# A nanobody against a putative pre-16S rRNA nuclease

The target is a putative pre-16S rRNA nuclease from the Parcubacteria group.

Target sequence: MKYLGIDYGEKKVGLAIGDLETRIASPYKILINNKGLLEKIKDICVKEEISKIVVGLPLTLKSSTSKQTRSVLNFIEKLKKATYLEIIEQDERLSSVYAKSLLKEMKVKHMDDDVAAMIILQSYLDEM

Starting nanobody, numbered sequentially along the chain: EVQLVESGGGLVQAGGSLRLSCVASGITFGNKYQAWYRQPPGNERDWVATIRNDRTAYADSVKGRFTVSRDNAKNTLYLQMNSLEPEDTATYYCWDARYNIWGQGTLVTVSS

Modelled complex:
């Protein structure tokens, strides 16, 4: 069963792909966040036979939903309607500790959006 | 300087086989995280296969036909491609996660 990981941004959206059998997430693609975004994601979900989507959720420690978090939640609602797939909201705060253990194998100064999506998805797969 | 160099591409008839190589210099692959991608002519780059800690994953379109492997003694990543189809025609790229770097690509053309 294949899963899609998403790092949602206002200008760009990073995608990663993984499966439950191997528990490996891989960078997949970076998309422009424009009017065609949801249709491209839907096409990818069909092409790769995606059964579940994991979206990173940037939560604050102050408990209030930030503007960034609300933007991601809006995207998730549209994504549910476009794909009819189960959407998992992955808390990036907890994943940042787990993601740091994953990142010790990586020597990047700057993280591309699809690599960020891979870390989100990999954190979810490793928790299962 | 860190560099990845792909080779082994070429023209092959449908049903045929090729083995691609990606030699790393300036880094050691080890049992780390590498992948193959491909870019068909006039299209966006697609994920093909990943190897991490001796585990492998494949895009559905290549599963059962392609095999990714690594020879750490030669610091080389491989992609064995069997039962090639015209839709496998693309430039194939090697990628290393640690440095987030790409090779220059090697062209595979599958004729019918």
């Amino acid at each position: 069963m294949k899963y899609l990981g998403i790092d949602y941004g206002e200008k760009k959206v990073g995608l990663a792909i993984g499966d439950l059998e191997t528990r490996i997430a891989s960078p997949y693609k970076i998309l422009i966040n424009n009017k065609g975004l949801l249709e491209k994601i839907k096409d990818i979900c069909v092409k790769e036979e995606i059964s579940k989507i994991v979206v990173g959720l940037p939560l604050t420690l102050k408990s209030s939903t930030s503007k960034q978090t609300r933007s991601v939640l809006n995207f998730i609602e549209k994504l549910k309607k476009a794909t009819y797939l189960e959407i998992i909201e992955q808390d990036e705060r907890l994943s940042s500790v787990y993601a740091k253990s994953l990142l010790k194998e990586m020597k990047v100064k700057h993280m591309d959006d699809d690599v960020a999506a891979m870390i989100i998805l990999q954190s979810y797969l490793d928790e299962m | 300087e860190v560099q990845l160099v792909e080779s082994g591409g070429g023209l092959v008839q449908a049903g045929g086989s090729l083995r691609l190589s990606c030699v790393a210099s300036g880094i050691t692959f080890g049992n780390k995280y590498q992948a193959w991608y491909r870019q068909p002519p006039g299209n966006e780059r697609d994920w093909v296969a990943t190897i991490r800690n001796d585990r492998t994953a494949y895009a559905d379109s290549v599963k059962g036909r392609f095999t990714v492997s690594r020879d750490n003694a030669k610091n080389t990543l491989y992609l064995q491609m069997n039962s090639l189809e015209p839709e496998d025609t693309a430039t194939y790229y090697c990628w290393d996660a640690r440095y987030n770097i790409w090779g220059q690509g090697t062209l595979v053309t599958v004729s019918s």

All structures and changes in binding described here are computed predictions, not laboratory measurements.

## Around target S26, D112 and P27

The first step makes T50Y in CDR2, where the binder's threonine rests against target I24 and hydrogen-bonds to target S26. The variant's predicted affinity is far lower than that of the parent sequence, meaning the best design so far, and T50 stays. The variant cannot be placed on the target with confidence, so its contacts are unknown. A plausible inference is that the ring does not fit where the small threonine does.

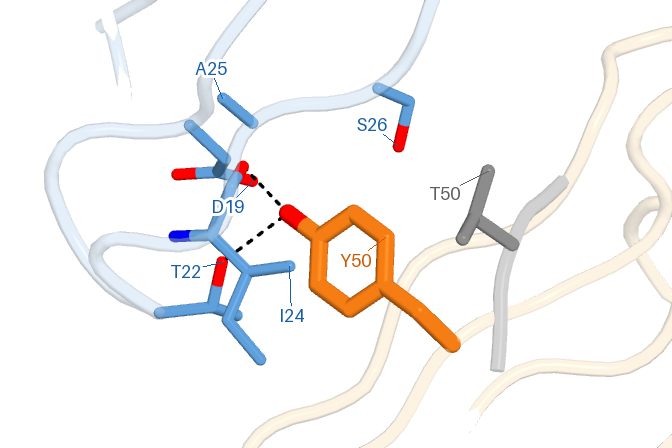
T50Y near target I24, A25 and S26, with the old side chain in gray, the new one in orange and target residues in blue. Only one of the repeated predictions is pictured each time, with dashes for its possible hydrogen bonds; the text counts only contacts that most of the models share.

Step 2 makes N100Y in CDR3, replacing an asparagine that hydrogen-bonds to target D112. The binder bearing it is predicted to hold the target about as well as the parent sequence, and the mutation is not kept. The tyrosine still bonds to D112, adds a bond to target D114 and lies against target D112 and V115. It seems to do the asparagine's job, with no evident return on the added contacts.

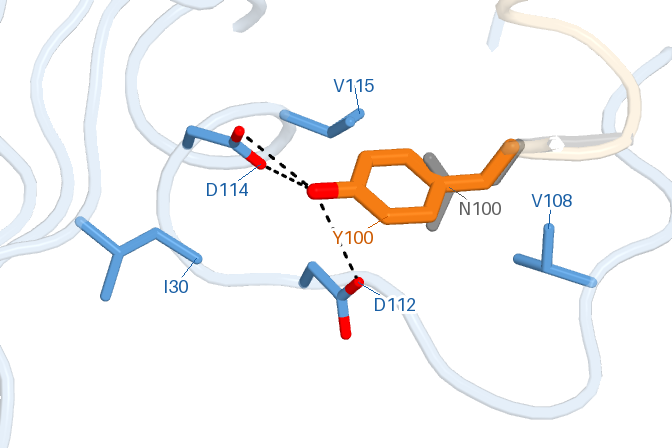
N100Y beside target D112, D114 and V115.

Step 3 makes Y33W in CDR1. The tyrosine touches target I24 and M118 and hydrogen-bonds to the backbone of target A25. Predicted affinity improves over the parent sequence, and W33 is carried forward. The tryptophan gives up the backbone bond and settles against target P27 and M118. Its broad ring may cover these nonpolar side chains well enough to repay the loss.

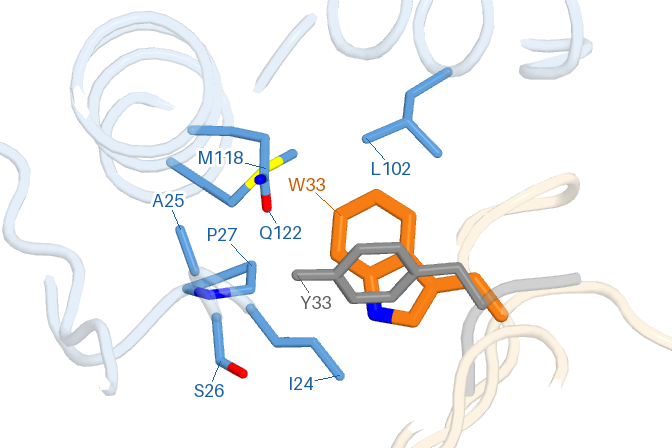
Y33W among target I24, A25, P27 and M118.

## Along CDR2

Step 4 makes R52K. In the new parent sequence, this arginine hydrogen-bonds to the target's A25 backbone, Y98 and Q122, and lies along its Y98 and L102. The variant's computed affinity comes out behind, so R52 stays. The lysine touches target I24 and Y98 but makes none of those bonds, while binder W33 gains contact with target L102. Positive charge alone is apparently insufficient: arginine's flat guanidinium group can donate hydrogen bonds over a wider span than lysine's amine.

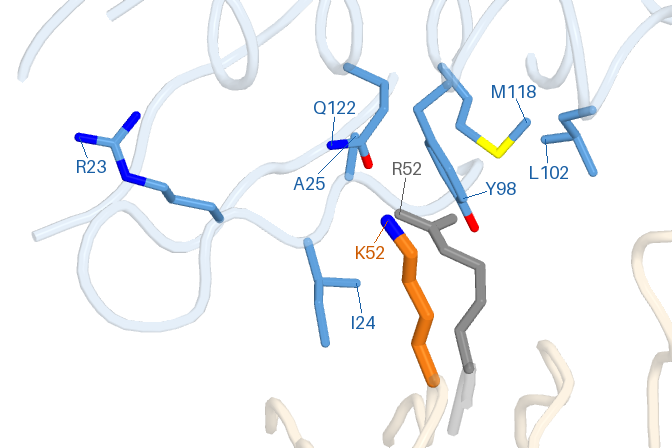
R52K with target I24, A25, Y98, L102 and Q122.

Step 5 makes A57Q, at an alanine that sits against target I24. With glutamine in place, the target is predicted to be engaged less well than by the parent sequence, and the mutation is dropped. The amide bonds to the target's D19, S26 and I24 backbone, and binder W33 again reaches target L102. A polar group must shed water to enter an interface, and these new bonds may not cover that cost.

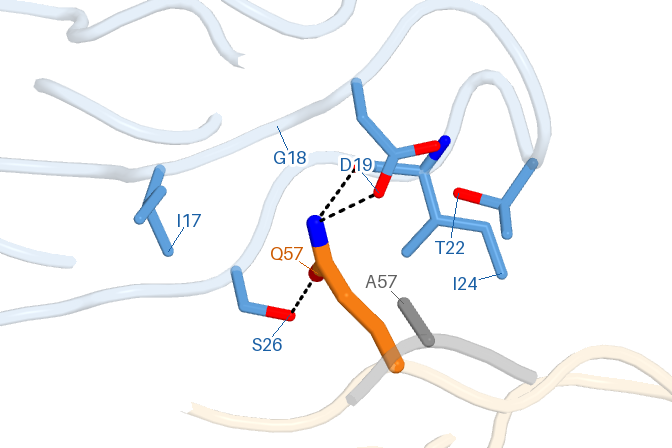
A57Q near target D19, I24 and S26.

Step 6 combines Y58S and A59V. Binder Y58 bonds to target K2 through its backbone, and A59 only grazes target E48. The variant's modelled affinity is lower than that of the parent sequence, and neither mutation is kept. S58 has no lasting contact with the target, while V59 remains at the fringe of E48. The lost backbone bond may matter, but either mutation could have disturbed it.

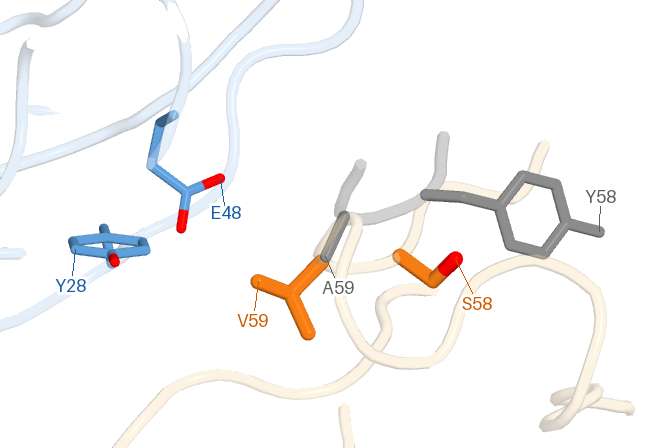
Y58S and A59V with target Y28 and E48.

## CDR1 and CDR3 beside target Y98 and E105

Step 7 pairs W33Q with R98S. Binder W33 covers target P27 and M118, while binder R98 lies against target E105 and K107 and bonds to K107 backbone to backbone. The binder bearing both is predicted to hold the target better, and it becomes the parent sequence.

Q33 hydrogen-bonds to the target's A25 backbone and Y98, and S98 to target E105. Elsewhere, binder R55 gains contact with target T22 and binder W95 with target M118, while binder N100 leaves target V108. Glutamine plausibly suits the polar groups within its reach, although this step cannot divide the credit between the mutations.

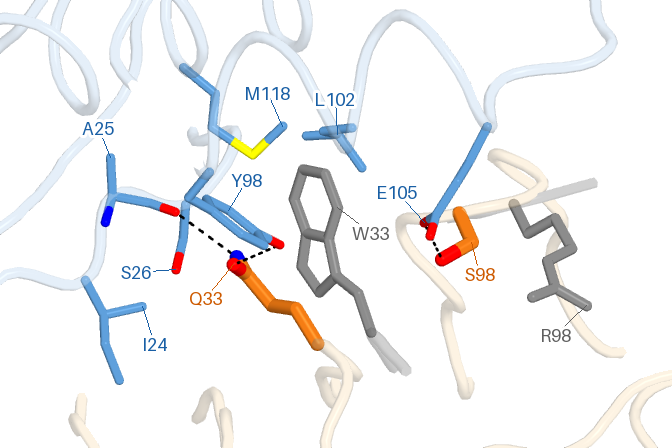
W33Q and R98S with target A25, Y98, E105 and M118.

Step 8 makes S98G and Y99N in CDR3. The serine bonds to target E105, and the tyrosine just brushes target V108. Predicted affinity remains about that of the parent sequence, which is left unchanged. G98 only skims target E105 and M106, N99 finds no stable partner, and binder R52 loses its bond to target Q122. The side chains at binder positions 98 and 99 appear to contribute little here.

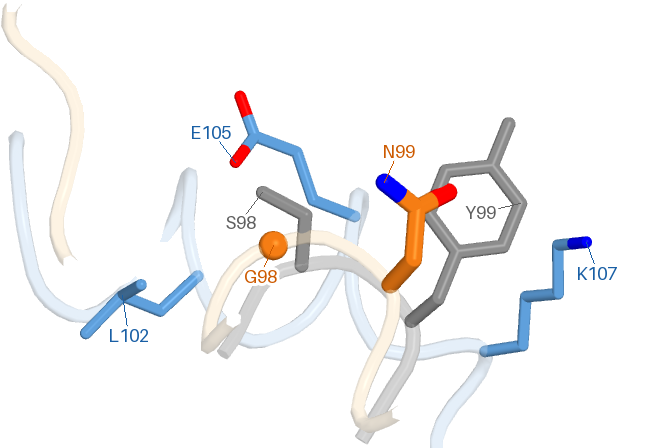
S98G and Y99N near target L102, E105 and K107.

## The target strand at I24 to S26 and its surroundings

Step 9 makes T50D, replacing the threonine that meets target I24 and bonds to target S26. Set against the parent sequence, the variant's predicted affinity comes out far behind, and it is discarded. The aspartate keeps both interactions, so these alone do not explain the result. Nearby contacts shift: binder W47 moves from target S26 to K2, and binder R52 loses its bond to target Q122. A likely cost is the partial burial of a negative charge beside the nonpolar I24.

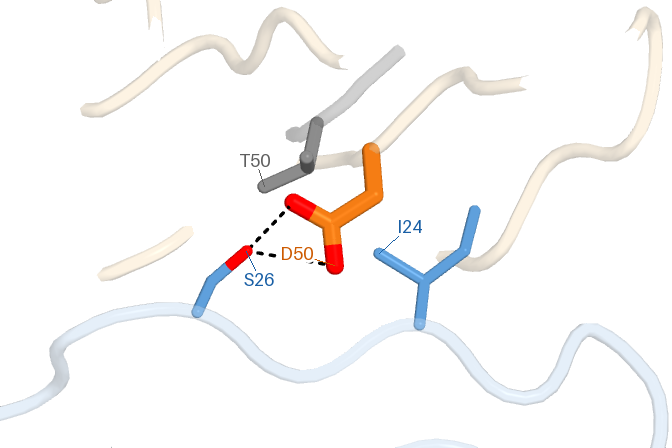
T50D against target I24 and S26.

Step 10 joins T50M, at the same contact with target I24 and S26, to A97I in CDR3, where alanine scarcely reaches target L102 and M106. With both in place, the target is predicted to be engaged far less well than by the parent sequence, and neither is kept.

M50 touches I24 and S26 without the hydrogen bond, and I97 meets target Y98, L102 and M118. Binder R52 gains a salt bridge to target D126, but those from binder K32 and E44 to target E105 and K29 disappear, as does the bond from binder Y37 to the backbone of target P27. The earlier results at position 50 cast suspicion on methionine, though its effect is not isolated.

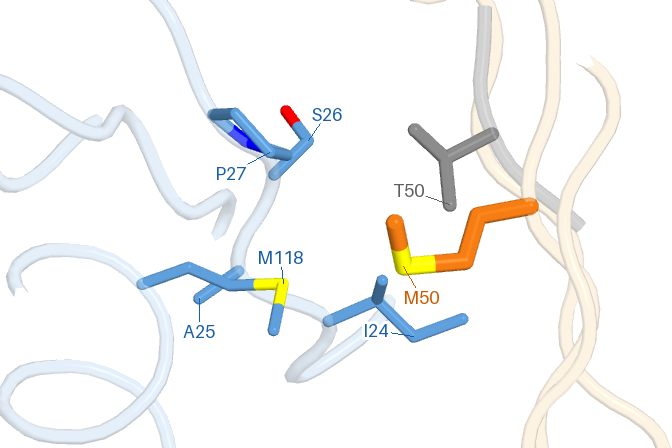
T50M with target I24, A25, S26 and P27.

Step 11 makes R55E in CDR2 and S98R in CDR3. R55 touches target T22 and bonds to its backbone, and S98 bonds to target E105. The variant's computed affinity is about the same as that of the parent sequence, which stays. E55 still touches T22 and R98 lies against E105, without those hydrogen bonds. Unless opposing effects cancel, both positions are tolerant, which hints that Q33 matters more than S98 in step 7.

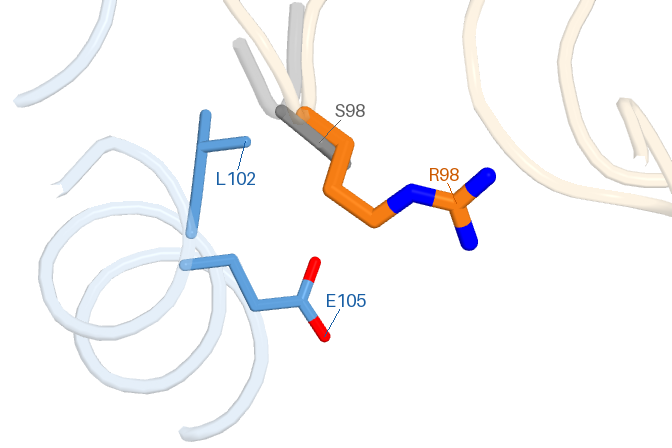
S98R beside target L102 and E105.

Step 12 makes T50Q and T56N in CDR2. T50 sits on target I24 and S26, whereas T56 has only glancing contact with target T22 and I24. The binder bearing the pair is predicted to hold the target far worse than the parent sequence and is set aside. No reliable arrangement of the complex emerges, so contacts offer no explanation. The result fits a narrow preference at position 50, although T56N may contribute.

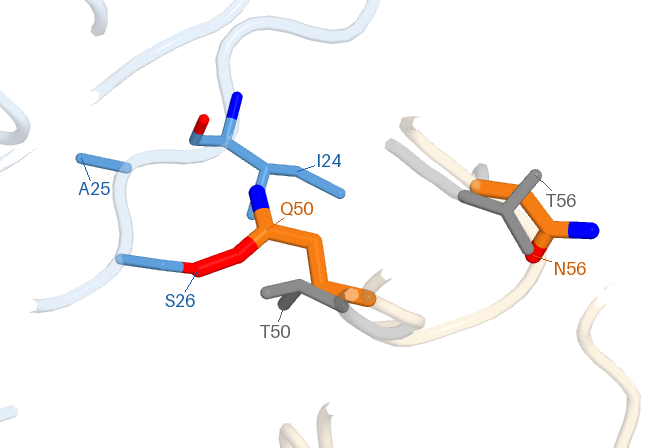
T50Q and T56N near target I24, A25 and S26.

Step 13 combines Q33L and T50H. The glutamine bonds to the target's A25 backbone and Y98, and the threonine to its S26. Predicted affinity is diminished relative to the parent sequence, which keeps both original residues. L33 touches target I24 but has no side-chain group for hydrogen bonding, and binder W95 loses target M118. H50 preserves the I24 contact and the S26 bond. The missing amide, the bulkier ring or both could be responsible.

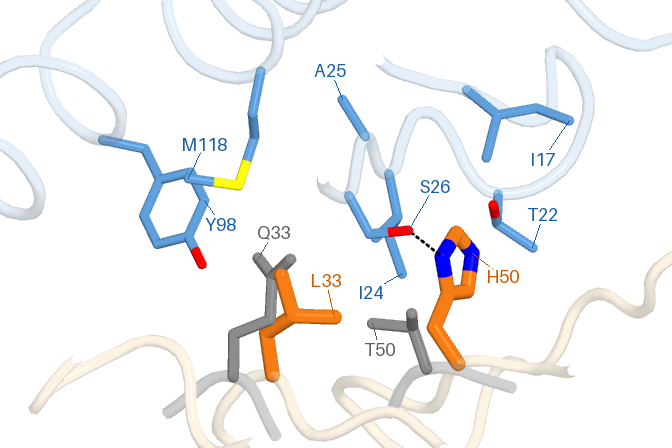
Q33L and T50H among target I24, A25, S26 and Y98.

Step 14 makes Q33V alone, again replacing the amide that bonds to target A25 and Y98. The variant's modelled affinity comes out far behind that of the parent sequence, and Q33 stays. Valine hardly reaches target Y98, and binder W95 again loses target M118, although binder S98 gains a backbone bond to target K107. Valine probably offers neither the hydrogen bonds of glutamine nor the broad surface of an aromatic ring.

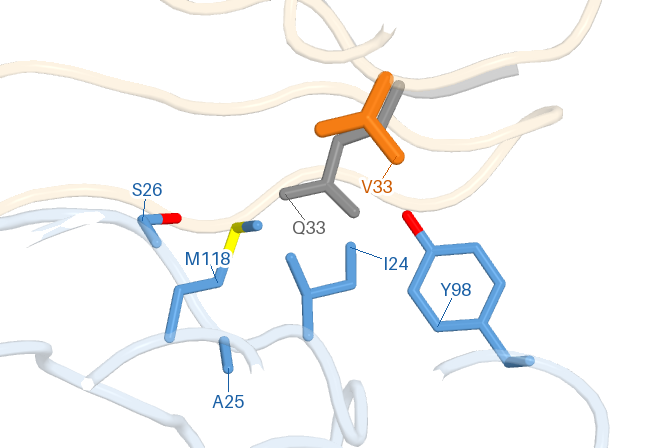
Q33V with target A25, Y98 and M118.

## CDR3 and the target from L102 to M118

Step 15 makes A97F, at the alanine on the edge of target L102 and M106. With phenylalanine in place, the target is predicted to be engaged better, and this variant becomes the parent sequence. The ring nestles among target L102, E105, M106, V115 and M118, and burying this largely nonpolar, mostly helical patch is the likely source of the gain. Other contacts adjust as well: binder R52 replaces K32 in a salt bridge with target E105, and binder D46 pairs with target K47.

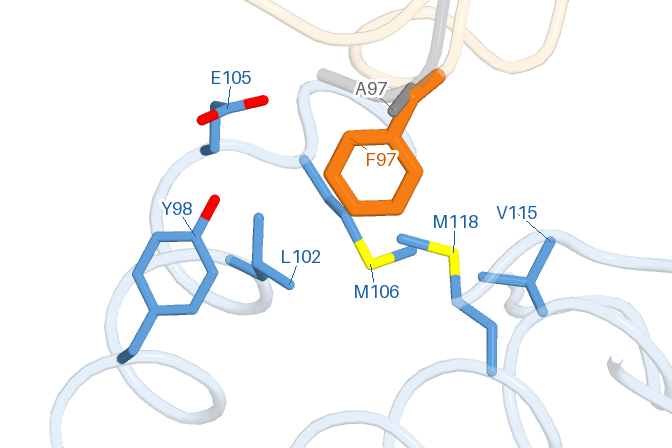
A97F among target L102, E105, M106, V115 and M118.

Step 16 makes N100F, at the asparagine bonded to target D112. The variant's predicted affinity is lower than that of the parent sequence, so N100 stays. The ring touches target M106, V108 and V115 but cannot hydrogen-bond to D112. Tyrosine, which differs by a hydroxyl, keeps that bond and is tolerated in step 2. Although the parent sequences differ, the comparison suggests that a donor for D112 matters more here than added nonpolar contact.

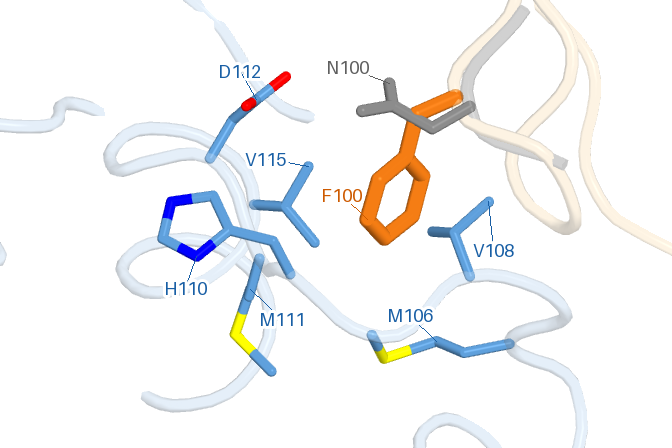
N100F near target M106, V108, D112 and V115.

## CDR2 and the target strand at I17 to D19

Step 17 makes R55K and A57M. The arginine now touches target I24 and bonds to the backbone of target T22, a residue the alanine only brushes. The binder bearing both mutations is predicted to hold the target better than the parent sequence, and both are carried forward.

K55 rests on target T22 and I24, and M57 stretches across target I17, G18, D19 and I24. Some contacts lapse, including the backbone bond from binder R45 to target K29 and the salt bridge from binder D60 to target K2. A flexible nonpolar chain may cover these strands without the cost of dehydrating glutamine's amide, though R55K could share the credit.

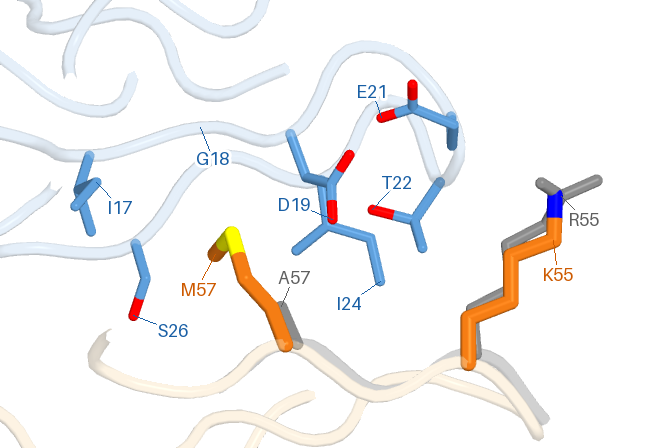
R55K and A57M with target I17, G18, D19, T22 and I24.

Step 18 makes Y58L, where the binder's backbone bonds to target K2. Predicted affinity stays near that of the parent sequence, and the mutation is not adopted. Leucine preserves the bond, so the aromatic ring seems dispensable. A sizeable side chain may help position the backbone, which would fit the loss with serine in step 6, although A59V accompanies that change.

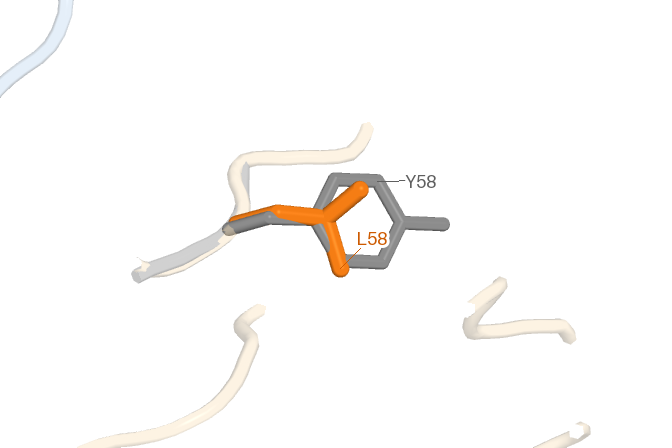
Y58L, with no target residue close enough to be drawn.

Step 19 makes M57L, replacing the methionine that spans target I17, G18, D19 and I24. Set against the parent sequence, the variant's computed affinity comes out about even, and M57 stays. Leucine loses I24 but still covers I17 through D19, suggesting that nonpolar coverage of this strand matters more than the exact side chain.

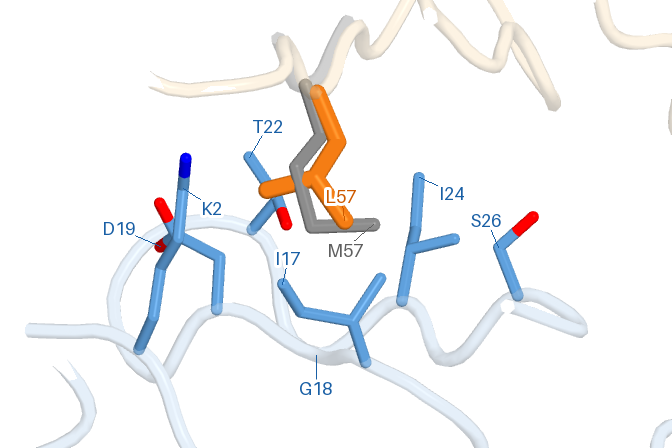
M57L over target I17, G18, D19 and I24.

## The interface as a whole

The best design is the one from step 17. It differs from the start by Y33Q, R55K, A57M, A97F and R98S, has a confidently modelled interface, and is predicted to bind far better than the starting nanobody.

Final sequence: EVQLVESGGGLVQAGGSLRLSCVASGITFGNKQQAWYRQPPGNERDWVATIRNDKTMYADSVKGRFTVSRDNAKNTLYLQMNSLEPEDTATYYCWDFSYNIWGQGTLVTVSS

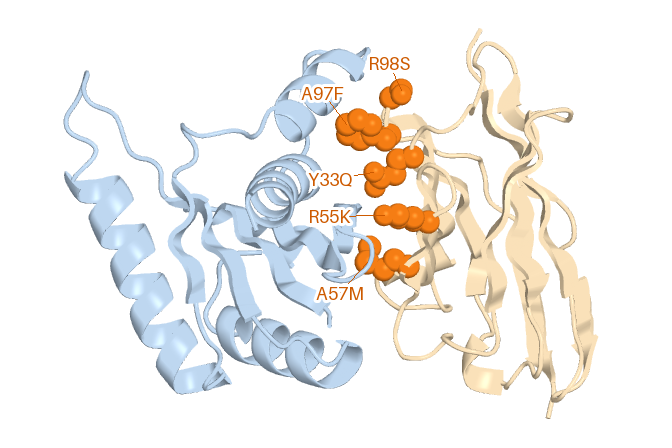
The whole final complex, with the target in pale blue, the binder in pale orange and the side chains that differ from the start as orange spheres.

The predictions favor nonpolar bulk at selected sites: phenylalanine at binder position 97 against target L102, M106 and M118, and methionine or leucine at 57 over target I17 to D19. Alongside these, they favor specific hydrogen bonders: glutamine at 33 for the target's A25 backbone, threonine at 50 for its S26, arginine at 52 for its Y98 and E105, and a donor such as asparagine at 100 for its D112.

The binder's framework also takes part, though no step tests it. Its Y37 bonds to the backbone of target P27, its W47 lies on target I17 and Y28, and its acidic E44 and D46 meet target K29, K40 and K47. Binder positions 55, 98 and 99 appear more permissive, and 58 accepts leucine.

The predictions disfavor valine at 33, lysine at 52, glutamine at 57 and phenylalanine at 100. Above all, they favor leaving T50 alone, since every variant with a larger or charged residue there is expected to bind less well, even when the hydrogen bond to target S26 survives.